The starting design is a 64-residue minibinder that lays two helices against a bacterial arginine deiminase.

Target sequence: METSYVKSATGELKQVLLCSPTYLNLSPINKIAEDWLEKGEKIDQQKCLNEHQQLIDIYEQNGINVEVLTPTENLSSQVFARDFGFNIKEGYVLGRFKEKIRHAESLLYAEKLAELGVPIIATCHEGVLEGGDFWQLDEKTLAIGTLQRSDEKGIQSIREQLEPLGYTIIAVNSKPEYLHLDMIFNIVGEKTAVTYYDGLPQEFKDYLDETGYDLIKIEEEGVFKHFCNLQALGNKRIISLSANTAVNAQLRERGFTVFELHSTEILKTGGGPHCMTFPLERH

Starting design: MFERRIQYYFEIFEQYINFYKDDDDDDDDDDGDDDDDDDEDLEFFLKFLLKRFLKFLAEYLKER

Here is the predicted structure of the unmutated complex.
Amino acid sequence: METSYVKSATGELKQVLLCSPTYLNLSPINKIAEDWLEKGEKIDQQKCLNEHQQLIDIYEQNGINVEVLTPTENLSSQVFARDFGFNIKEGYVLGRFKEKIRHAESLLYAEKLAELGVPIIATCHEGVLEGGDFWQLDEKTLAIGTLQRSDEKGIQSIREQLEPLGYTIIAVNSKPEYLHLDMIFNIVGEKTAVTYYDGLPQEFKDYLDETGYDLIKIEEEGVFKHFCNLQALGNKRIISLSANTAVNAQLRERGFTVFELHSTEILKTGGGPHCMTFPLERH
Amino acid sequence: MFERRIQYYFEIFEQYINFYKDDDDDDDDDDGDDDDDDDEDLEFFLKFLLKRFLKFLAEYLKER
């Protein structure tokens, strides 16, 4: 029996992996968290647990199965399940974290995926590669952002392992301060994206235009408010922050059902609903 | 399953051991600033990995 894990960016989502935010805390590994640390901010654990439960509830209300990794003490960013790798049709690619404080997460997520029966199909052994930079553009074309957390060495490390399966990887460069590609670009539906367009490289802008993408554009300040940090559920259903009012309105105008996530505390540590979600099965 | 699970531990070991070596190979930065921190970070990571591996072995052997 052939198993297909994730076949597209926007197909019907069936199963996700999350990690509880029990030990979530501010770390100086992204600009958003650094700014809060400079202000002396502390993370309210109970608020984070409540916000994360909202996310779980949205998935379950939509018939999506949720696997939850039990968090490990002293791993302050483990809630961001998106980043350790990415899942495609044949299994998952194990990335390689830029920041040392996240290195132990690779083991814990790999152990969890082994329990779930998801095979490793490539491993990044050089450079850096994080799942927040990954988008599947079509059946065999993968985009990897080269901002802060993935680089050309990381892409090359997996390119040779994925080419026998027929995949082509393209690099999408932008400013390191945006962290990951998913901070500036999100494929929310068939040929539909939310993006900080001016932050994209010209070749990728040309691709989006030539392939006929319908673009909902945000301004640069929206990048740091997580306005691209959306989670598509398939069939024009999407999770978006309640504060993302202009984007939510434009999604609704296009026929999307927008499930609003009321989150402020987790966002202080540098990620939203896309960053918290690792897709296990998407048709 | 045992061999597949063992493979995952070796994959993680090899994935990151070179990370700590690559950071140490920059000759231009030999002002003695961060070398001790990298050794401590590597030691912590290897102890974490070993602890998880031994836990896995203990659980596997108990089920046998």

The binder's first helix runs along a target helix that includes His103, Ser106 and Leu107. Binder Tyr9 and Ile12 lie against target Leu107, while binder Gln15, Tyr16 and Phe19 gather around Arg96 in a neighbouring target loop. The second helix adds Phe45, Phe48 and Leu49 to the interface, flanked by salt bridges from binder Asp38 and Asp41 to target Lys100 and from binder Arg52 to target Glu111.

All structures and binding effects here are computed estimates that still need experimental confirmation. Each design applies swaps to the parent sequence, meaning the best one so far.

## Design 1: positions 11, 38 and 49

With binder glutamate 11 changed to tryptophan, aspartate 38 to isoleucine and leucine 49 to alanine, the predicted interaction is severely undermined. In the parent sequence, these residues hydrogen-bond to target Thr123, pair with target Lys100 and touch target Leu107, respectively. The variant has no reliable placement on the target, so the damage cannot be traced to one swap. All three are discarded.

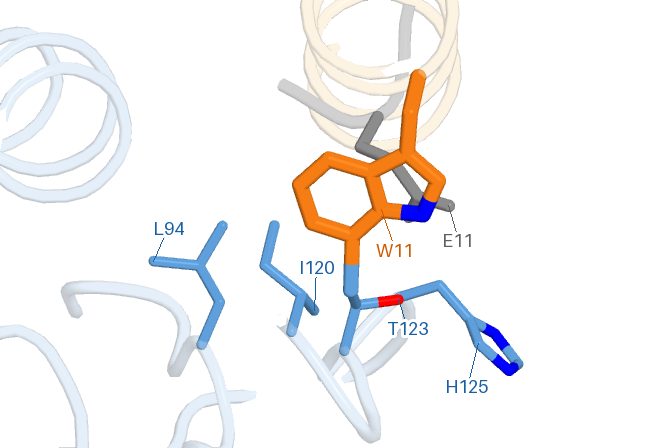
Glutamate 11 to tryptophan near target Leu94, Ile120 and Thr123, with the old side chain gray, the new one orange and the target's residues blue. Only one of the repeated predictions is pictured each time, with dashes for its possible hydrogen bonds; the description keeps to bonds found in a majority of the models.

## Design 2: positions 1 and 11

The swaps are methionine 1 to aspartate and glutamate 11 to isoleucine, and predicted affinity improves. Position 1 has no lasting contact with the target in either form. At position 11, the hydrogen bond to target Thr123 gives way to nonpolar packing against the same residue. Isoleucine may suit this spot because it can cover the threonine without burying a charge, although neither swap is tested alone. Both enter the parent sequence.

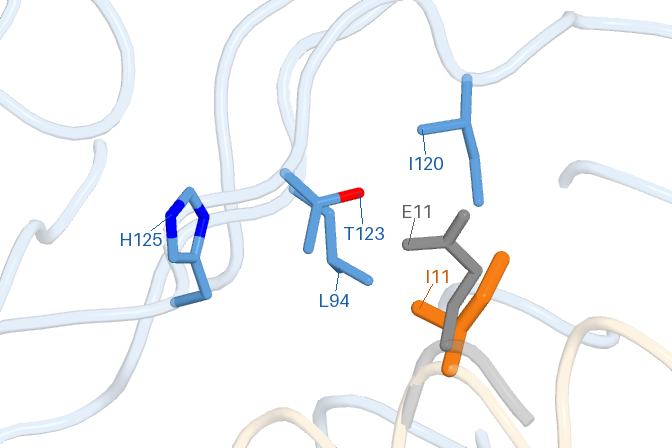
Glutamate 11 to isoleucine, with target Leu94, Ile120, Thr123 and His125.

## Design 3: positions 9 and 15

A variant taking tyrosine 9 to asparagine and glutamine 15 to tyrosine is set against the parent sequence, and its predicted binding is far inferior. Binder Tyr9 normally rests on target Leu107 and hydrogen-bonds to Glu111, while binder Gln15 bonds to the target backbone at Gly95 and Cys124. No dependable bound structure emerges. Asparagine may be too short for the first role, or tyrosine too bulky for the second, and neither is kept.

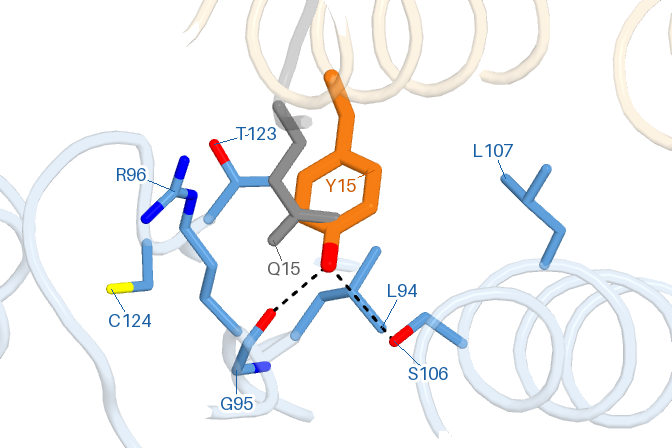
Glutamine 15 to tyrosine, with target Leu94, Gly95, Arg96 and Cys124.

## Design 4: positions 15 and 53

For glutamine 15 to threonine with phenylalanine 53 to leucine, the affinity forecast is improved. Threonine gives up glutamine's bonds to target Gly95 and Cys124 but stays against Arg96, keeping its own backbone hydrogen bond to that residue. Binder Ile11 now reaches target Ile120, and binder Asn18 bonds to target Arg96 and the His125 backbone. Position 53 makes no consistent contact before or after. The helix may settle differently with threonine, though the credit belongs to the pair. Both swaps carry forward.

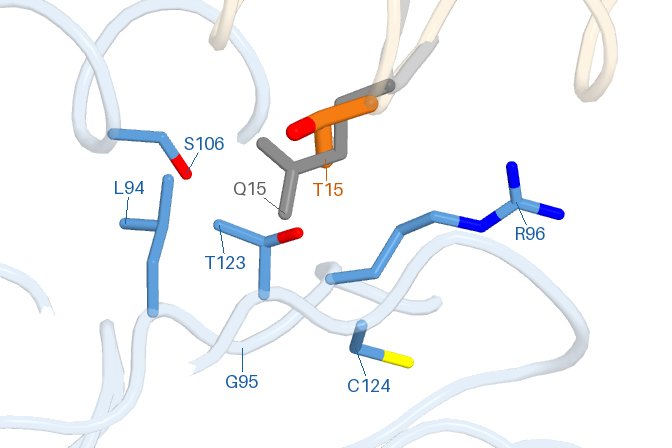
Glutamine 15 to threonine, with target Leu94, Gly95, Arg96 and Thr123.

## Design 5: position 48

Changing phenylalanine 48 to leucine reinforces the predicted interaction. The phenylalanine touches target Ala104, Leu107 and Leu108, whereas leucine keeps Leu107 and picks up Thr72. Binder Phe44 gains contact with target Asn74 and Leu75, and binder Ile12 with target Ala110. Meanwhile, binder Asn18 loses its bonds to target His125 and Glu126, and binder Asp41 loses its salt bridge to target Lys100.

This lone swap accounts for the gain. The smaller side chain probably lets the helices seat better, with the new packing outweighing the lost polar contacts. Leu48 joins the parent sequence.

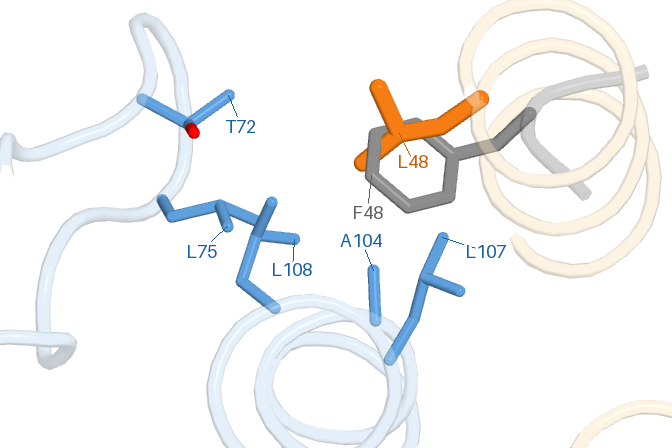
Phenylalanine 48 to leucine, with target Thr72, Ala104, Leu107 and Leu108.

## Design 6: positions 8, 20 and 52

This design takes tyrosine 8 to tryptophan, tyrosine 20 to glutamine and arginine 52 to serine, and modelled affinity worsens. Trp8 leaves target Ala114 and spreads over Leu107, Ala110 and Glu111, while binder Tyr9 loses its contact with Leu107 and its bond to Glu111. Gln20 abandons target Lys100 and His103. Ser52 hydrogen-bonds to target Glu111 but lacks arginine's charge and its reach across Leu107 and Leu108. These losses plausibly outweigh the larger ring's coverage, and the parent sequence stands.

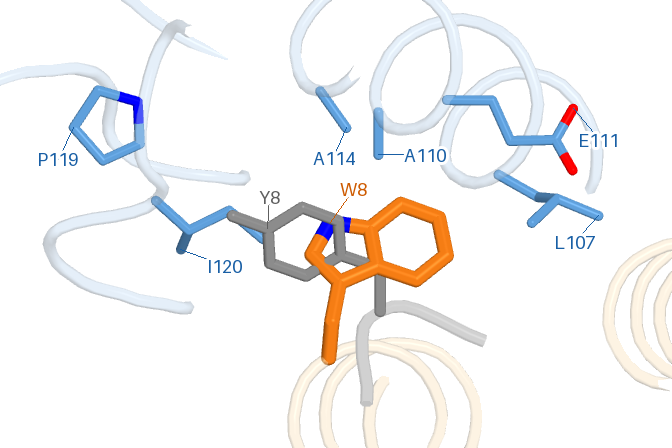
Tyrosine 8 to tryptophan, with target Leu107, Ala110, Glu111, Ala114 and Ile120.

## Design 7: positions 19 and 23

Compared with the parent sequence, the variant with phenylalanine 19 to glutamine and aspartate 23 to tyrosine has inferior predicted binding. Binder Phe19 lies against target Arg96, Lys100 and His103. Glutamine keeps Arg96 and hydrogen-bonds to His103 but loses Lys100, which Tyr23 only grazes from a previously unengaged position. The long stems of arginine and lysine offer nonpolar surface, and an aromatic ring at 19 probably covers them better. Both swaps are dropped.

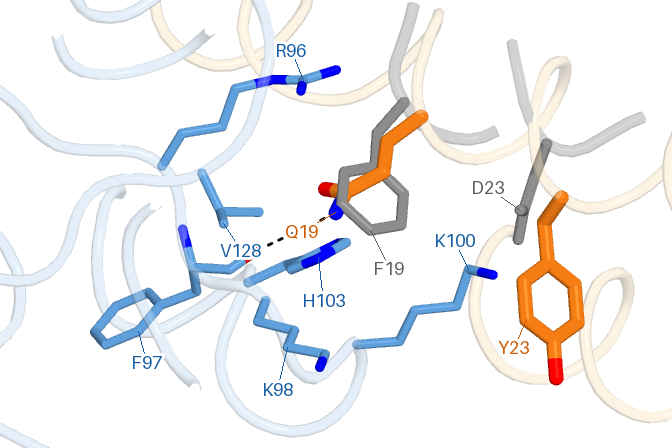
Phenylalanine 19 to glutamine and aspartate 23 to tyrosine, with target Arg96, Lys100 and His103.

## Design 8: positions 11 and 49

With isoleucine 11 to glutamine and leucine 49 to tyrosine, expected affinity is compromised. Ile11 sits against target Ile120, whereas glutamine only brushes Ile120 and Thr123. Tyr49 makes fuller contact with target Leu107 than leucine does, and binder Asp22 gains a salt bridge to target Arg96, yet these do not compensate. The result fits a preference for a compact nonpolar residue at 11, although Tyr49 may share the blame. Neither swap stays.

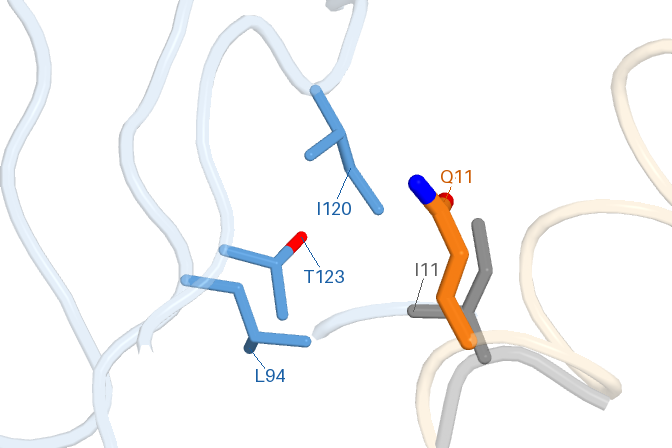
Isoleucine 11 to glutamine, with target Leu94, Ile120 and Thr123.

## Design 9: positions 38, 49 and 52

Swapping aspartate 38 to glutamate, leucine 49 to valine and arginine 52 to leucine sharply undermines the predicted interaction. Glu38 preserves the salt bridge to target Lys100, and Val49 meets target Leu107. Leu52 still covers target Leu107 and Leu108 but cannot pair with Glu111, which binder Arg5 takes up instead. Binder Tyr9 also loses packing against target Glu111, and binder Ile12 against target Leu94. Removing the polar tip at 52 is a plausible cause, though unproven among three swaps. The parent sequence is retained.

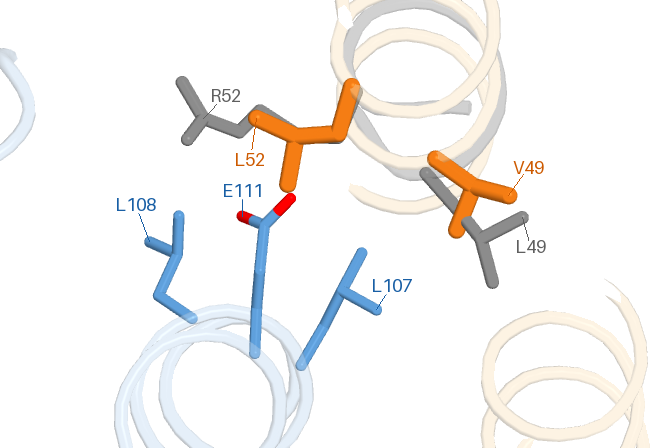
Arginine 52 to leucine and leucine 49 to valine, with target Leu107, Leu108 and Glu111.

## Design 10: positions 38 and 49

Here aspartate 38 goes to alanine and leucine 49 to isoleucine, and computed affinity falls. Alanine removes the salt bridge to target Lys100, leaving only a glancing contact. Ile49 skims target Leu107 much as leucine does, and binder Phe44 loses target Asn74 and Ala104. The missing charge pair is the simplest explanation, though the branched isoleucine could also disturb the second helix. Both swaps are set aside.

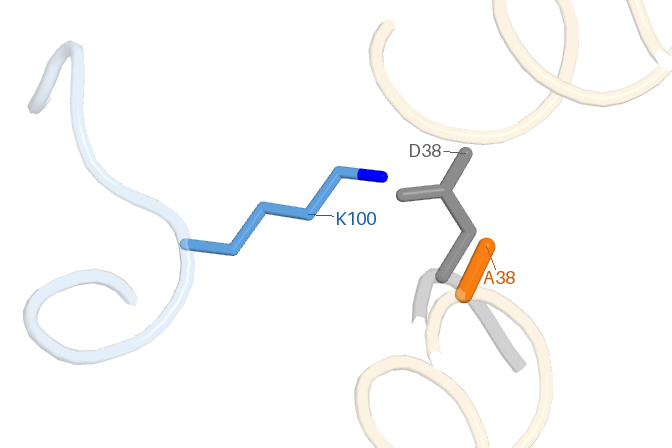
Aspartate 38 to alanine, with target Lys100.

## Design 11: positions 12 and 52

The variant with isoleucine 12 to proline and arginine 52 to tyrosine is predicted to bind far less well than the parent sequence. Binder Ile12 ordinarily nestles among target Leu94, Ser106, Leu107 and Ala110, and binder Arg52 pairs with target Glu111. The variant's position on the target is too uncertain to read contacts from. Proline lacks the backbone hydrogen a helix needs and may distort the first helix, while tyrosine removes the positive charge. Neither is adopted.

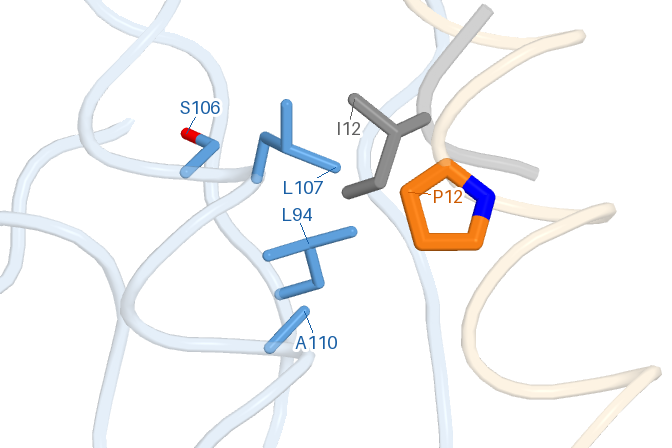
Isoleucine 12 to proline, laid onto the parent sequence's pose, with target Leu94, Ser106, Leu107 and Ala110.

## Design 12: position 44

For phenylalanine 44 to tyrosine, predicted affinity is essentially unaltered. Phenylalanine touches target Asn74, Leu75 and Ala104, while tyrosine holds only Leu75. This part of the interface appears to tolerate the added hydroxyl without rewarding it, so Phe44 remains.

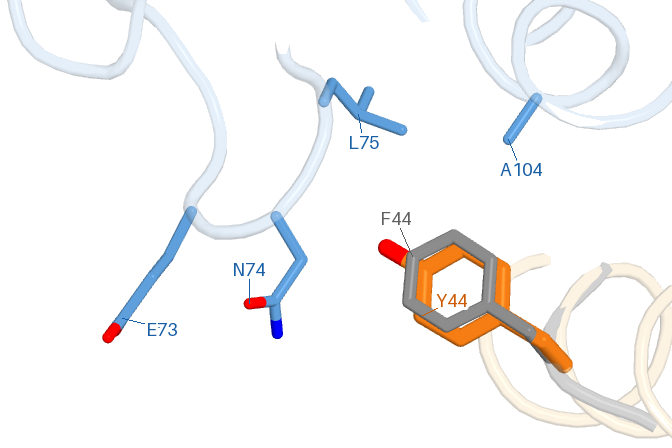
Phenylalanine 44 to tyrosine, with target Asn74, Leu75 and Ala104.

## Design 13: positions 8, 22 and 63

Taking tyrosine 8 to methionine, aspartate 22 to glutamate and glutamate 63 to serine strengthens the modelled interaction. Met8 shifts from target Ala114 and Ile120 to Ala110 and Glu111. Glu22 forms a salt bridge with target Arg96, where the shorter aspartate has no regular partner, and position 63 stays unengaged. Binder Ile11 regains target Thr123, although binder Tyr20 loses its hydrogen bond to target His103. Methionine's flexibility and glutamate's reach could each help, but their effects are not separated. All three swaps enter the parent sequence.

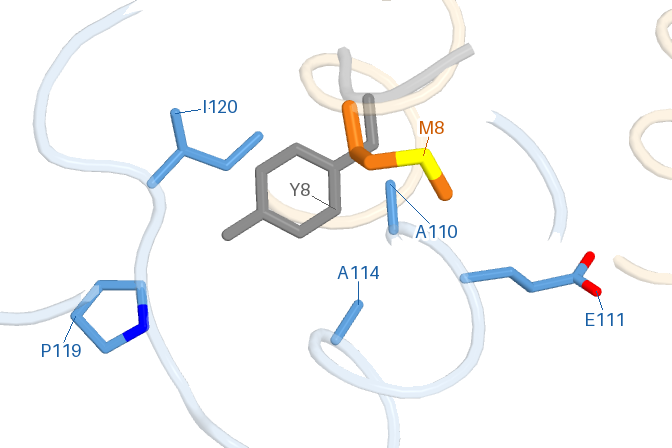
Tyrosine 8 to methionine, with target Ala110, Glu111, Ala114 and Ile120.

## Design 14: positions 15, 52 and 64

The swaps are threonine 15 to methionine, arginine 52 to histidine and arginine 64 to glutamine, and predicted affinity is roughly maintained. Met15 keeps the backbone bond to target Arg96 and extends to Leu94 and Gly95. His52 trades the salt bridge with target Glu111 for a hydrogen bond, holding Leu107 but losing Leu108. Binder Ile12 loses target Ser106 and Ala110, and position 64 has no stable contact either way. Gains and losses may cancel, and the parent sequence is unchanged.

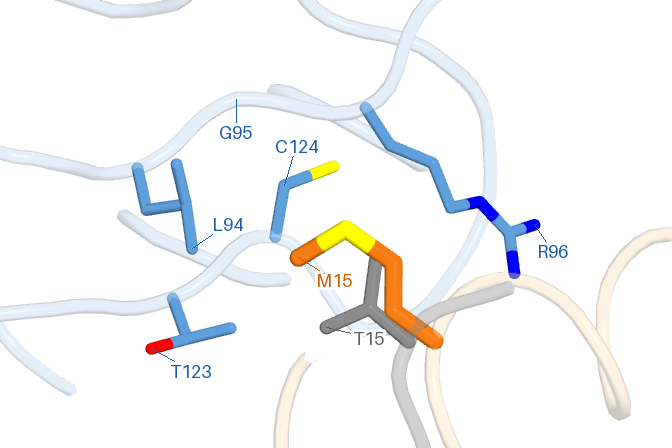
Threonine 15 to methionine, with target Leu94, Gly95 and Arg96.

## Design 15: positions 12 and 25

Set against the parent sequence, the variant with isoleucine 12 to valine and aspartate 25 to glutamate shows about the same predicted binding. Valine retains target Leu107 but gives up Leu94, Ser106 and Ala110, while binder Leu48 gains target Leu108. Position 25 engages nothing consistently. Contact with Leu107 may be the main job of position 12. Neither swap is carried forward.

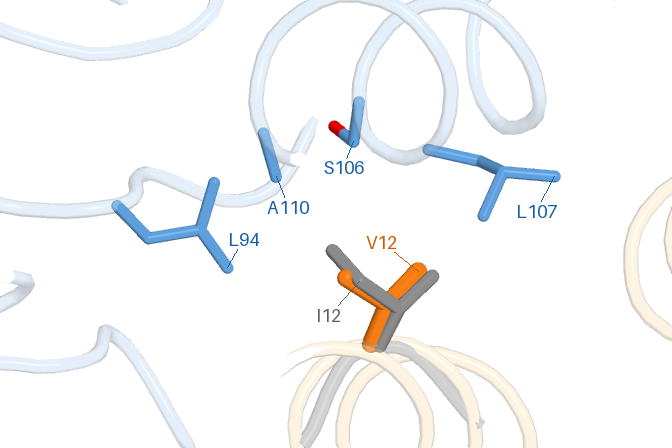
Isoleucine 12 to valine, with target Leu94, Ser106, Leu107 and Ala110.

## Design 16: positions 25 and 35

With aspartate 25 to glutamate and aspartate 35 to isoleucine, expected affinity is effectively unaltered. Neither position holds a contact with the target before or after, which probably explains why even removing a charge matters so little. The parent sequence stays as it is.

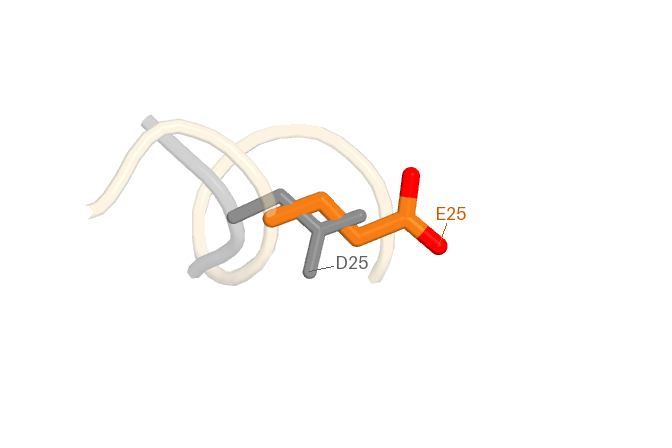
Aspartate 25 to glutamate, with no target residue close enough to be drawn.

## The resulting binder

Design 13 is the best overall. It is predicted to bind far better than the starting design, and its interface is modelled with confidence. It carries Asp1, Met8, Ile11, Thr15, Glu22, Leu48, Leu53 and Ser63.

Final sequence: DFERRIQMYFIIFETYINFYKEDDDDDDDDDGDDDDDDDEDLEFFLKLLLKRLLKFLAEYLKSR

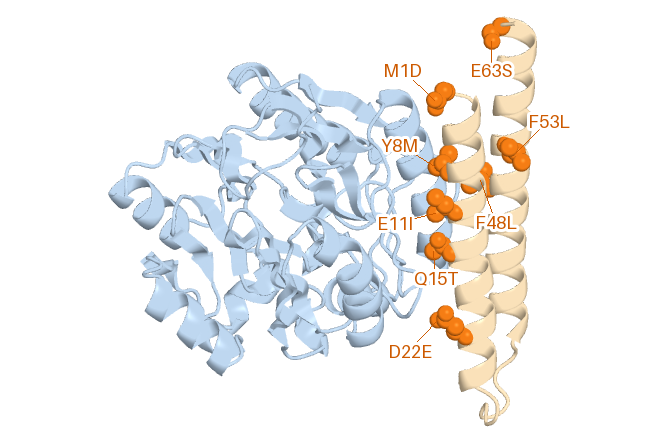
The whole final complex, with the target pale blue, the binder pale orange and the side chains that differ from the start as orange spheres.

## What this target wants

The predictions favor a nonpolar core around target Leu107, supplied by binder Tyr9, Ile12, Leu48, Leu49 and the stem of Arg52. Leucine over phenylalanine at 48 is the only improvement isolated to a single swap. Valine appears tolerable at 12, and either phenylalanine or tyrosine serves at 44, beside target Leu75. Along the first helix, the favored designs place flexible methionine at 8, compact isoleucine at 11 and threonine at 15, with methionine apparently acceptable there too. Aromatic residues at binder positions 16, 19 and 20 cover the target's Arg96, Lys100 and His103, though Tyr16 is never varied.

Around this core, the predictions favor complementary charges: binder Glu22 facing target Arg96, Asp23 and Asp38 facing target Lys100, and Arg52 facing target Glu111. Histidine, which keeps both packing and a polar bond, may substitute at 52.

The predictions disfavor designs with proline at 12, asparagine at 9, tryptophan at 8 or 11, tyrosine at 15, glutamine at 11, 19 or 20, or serine, leucine or tyrosine at 52. Every design that replaces Asp38 or Leu49 also fares worse. These warnings all come from combined swaps, so each is a reason for caution until that swap is tested alone.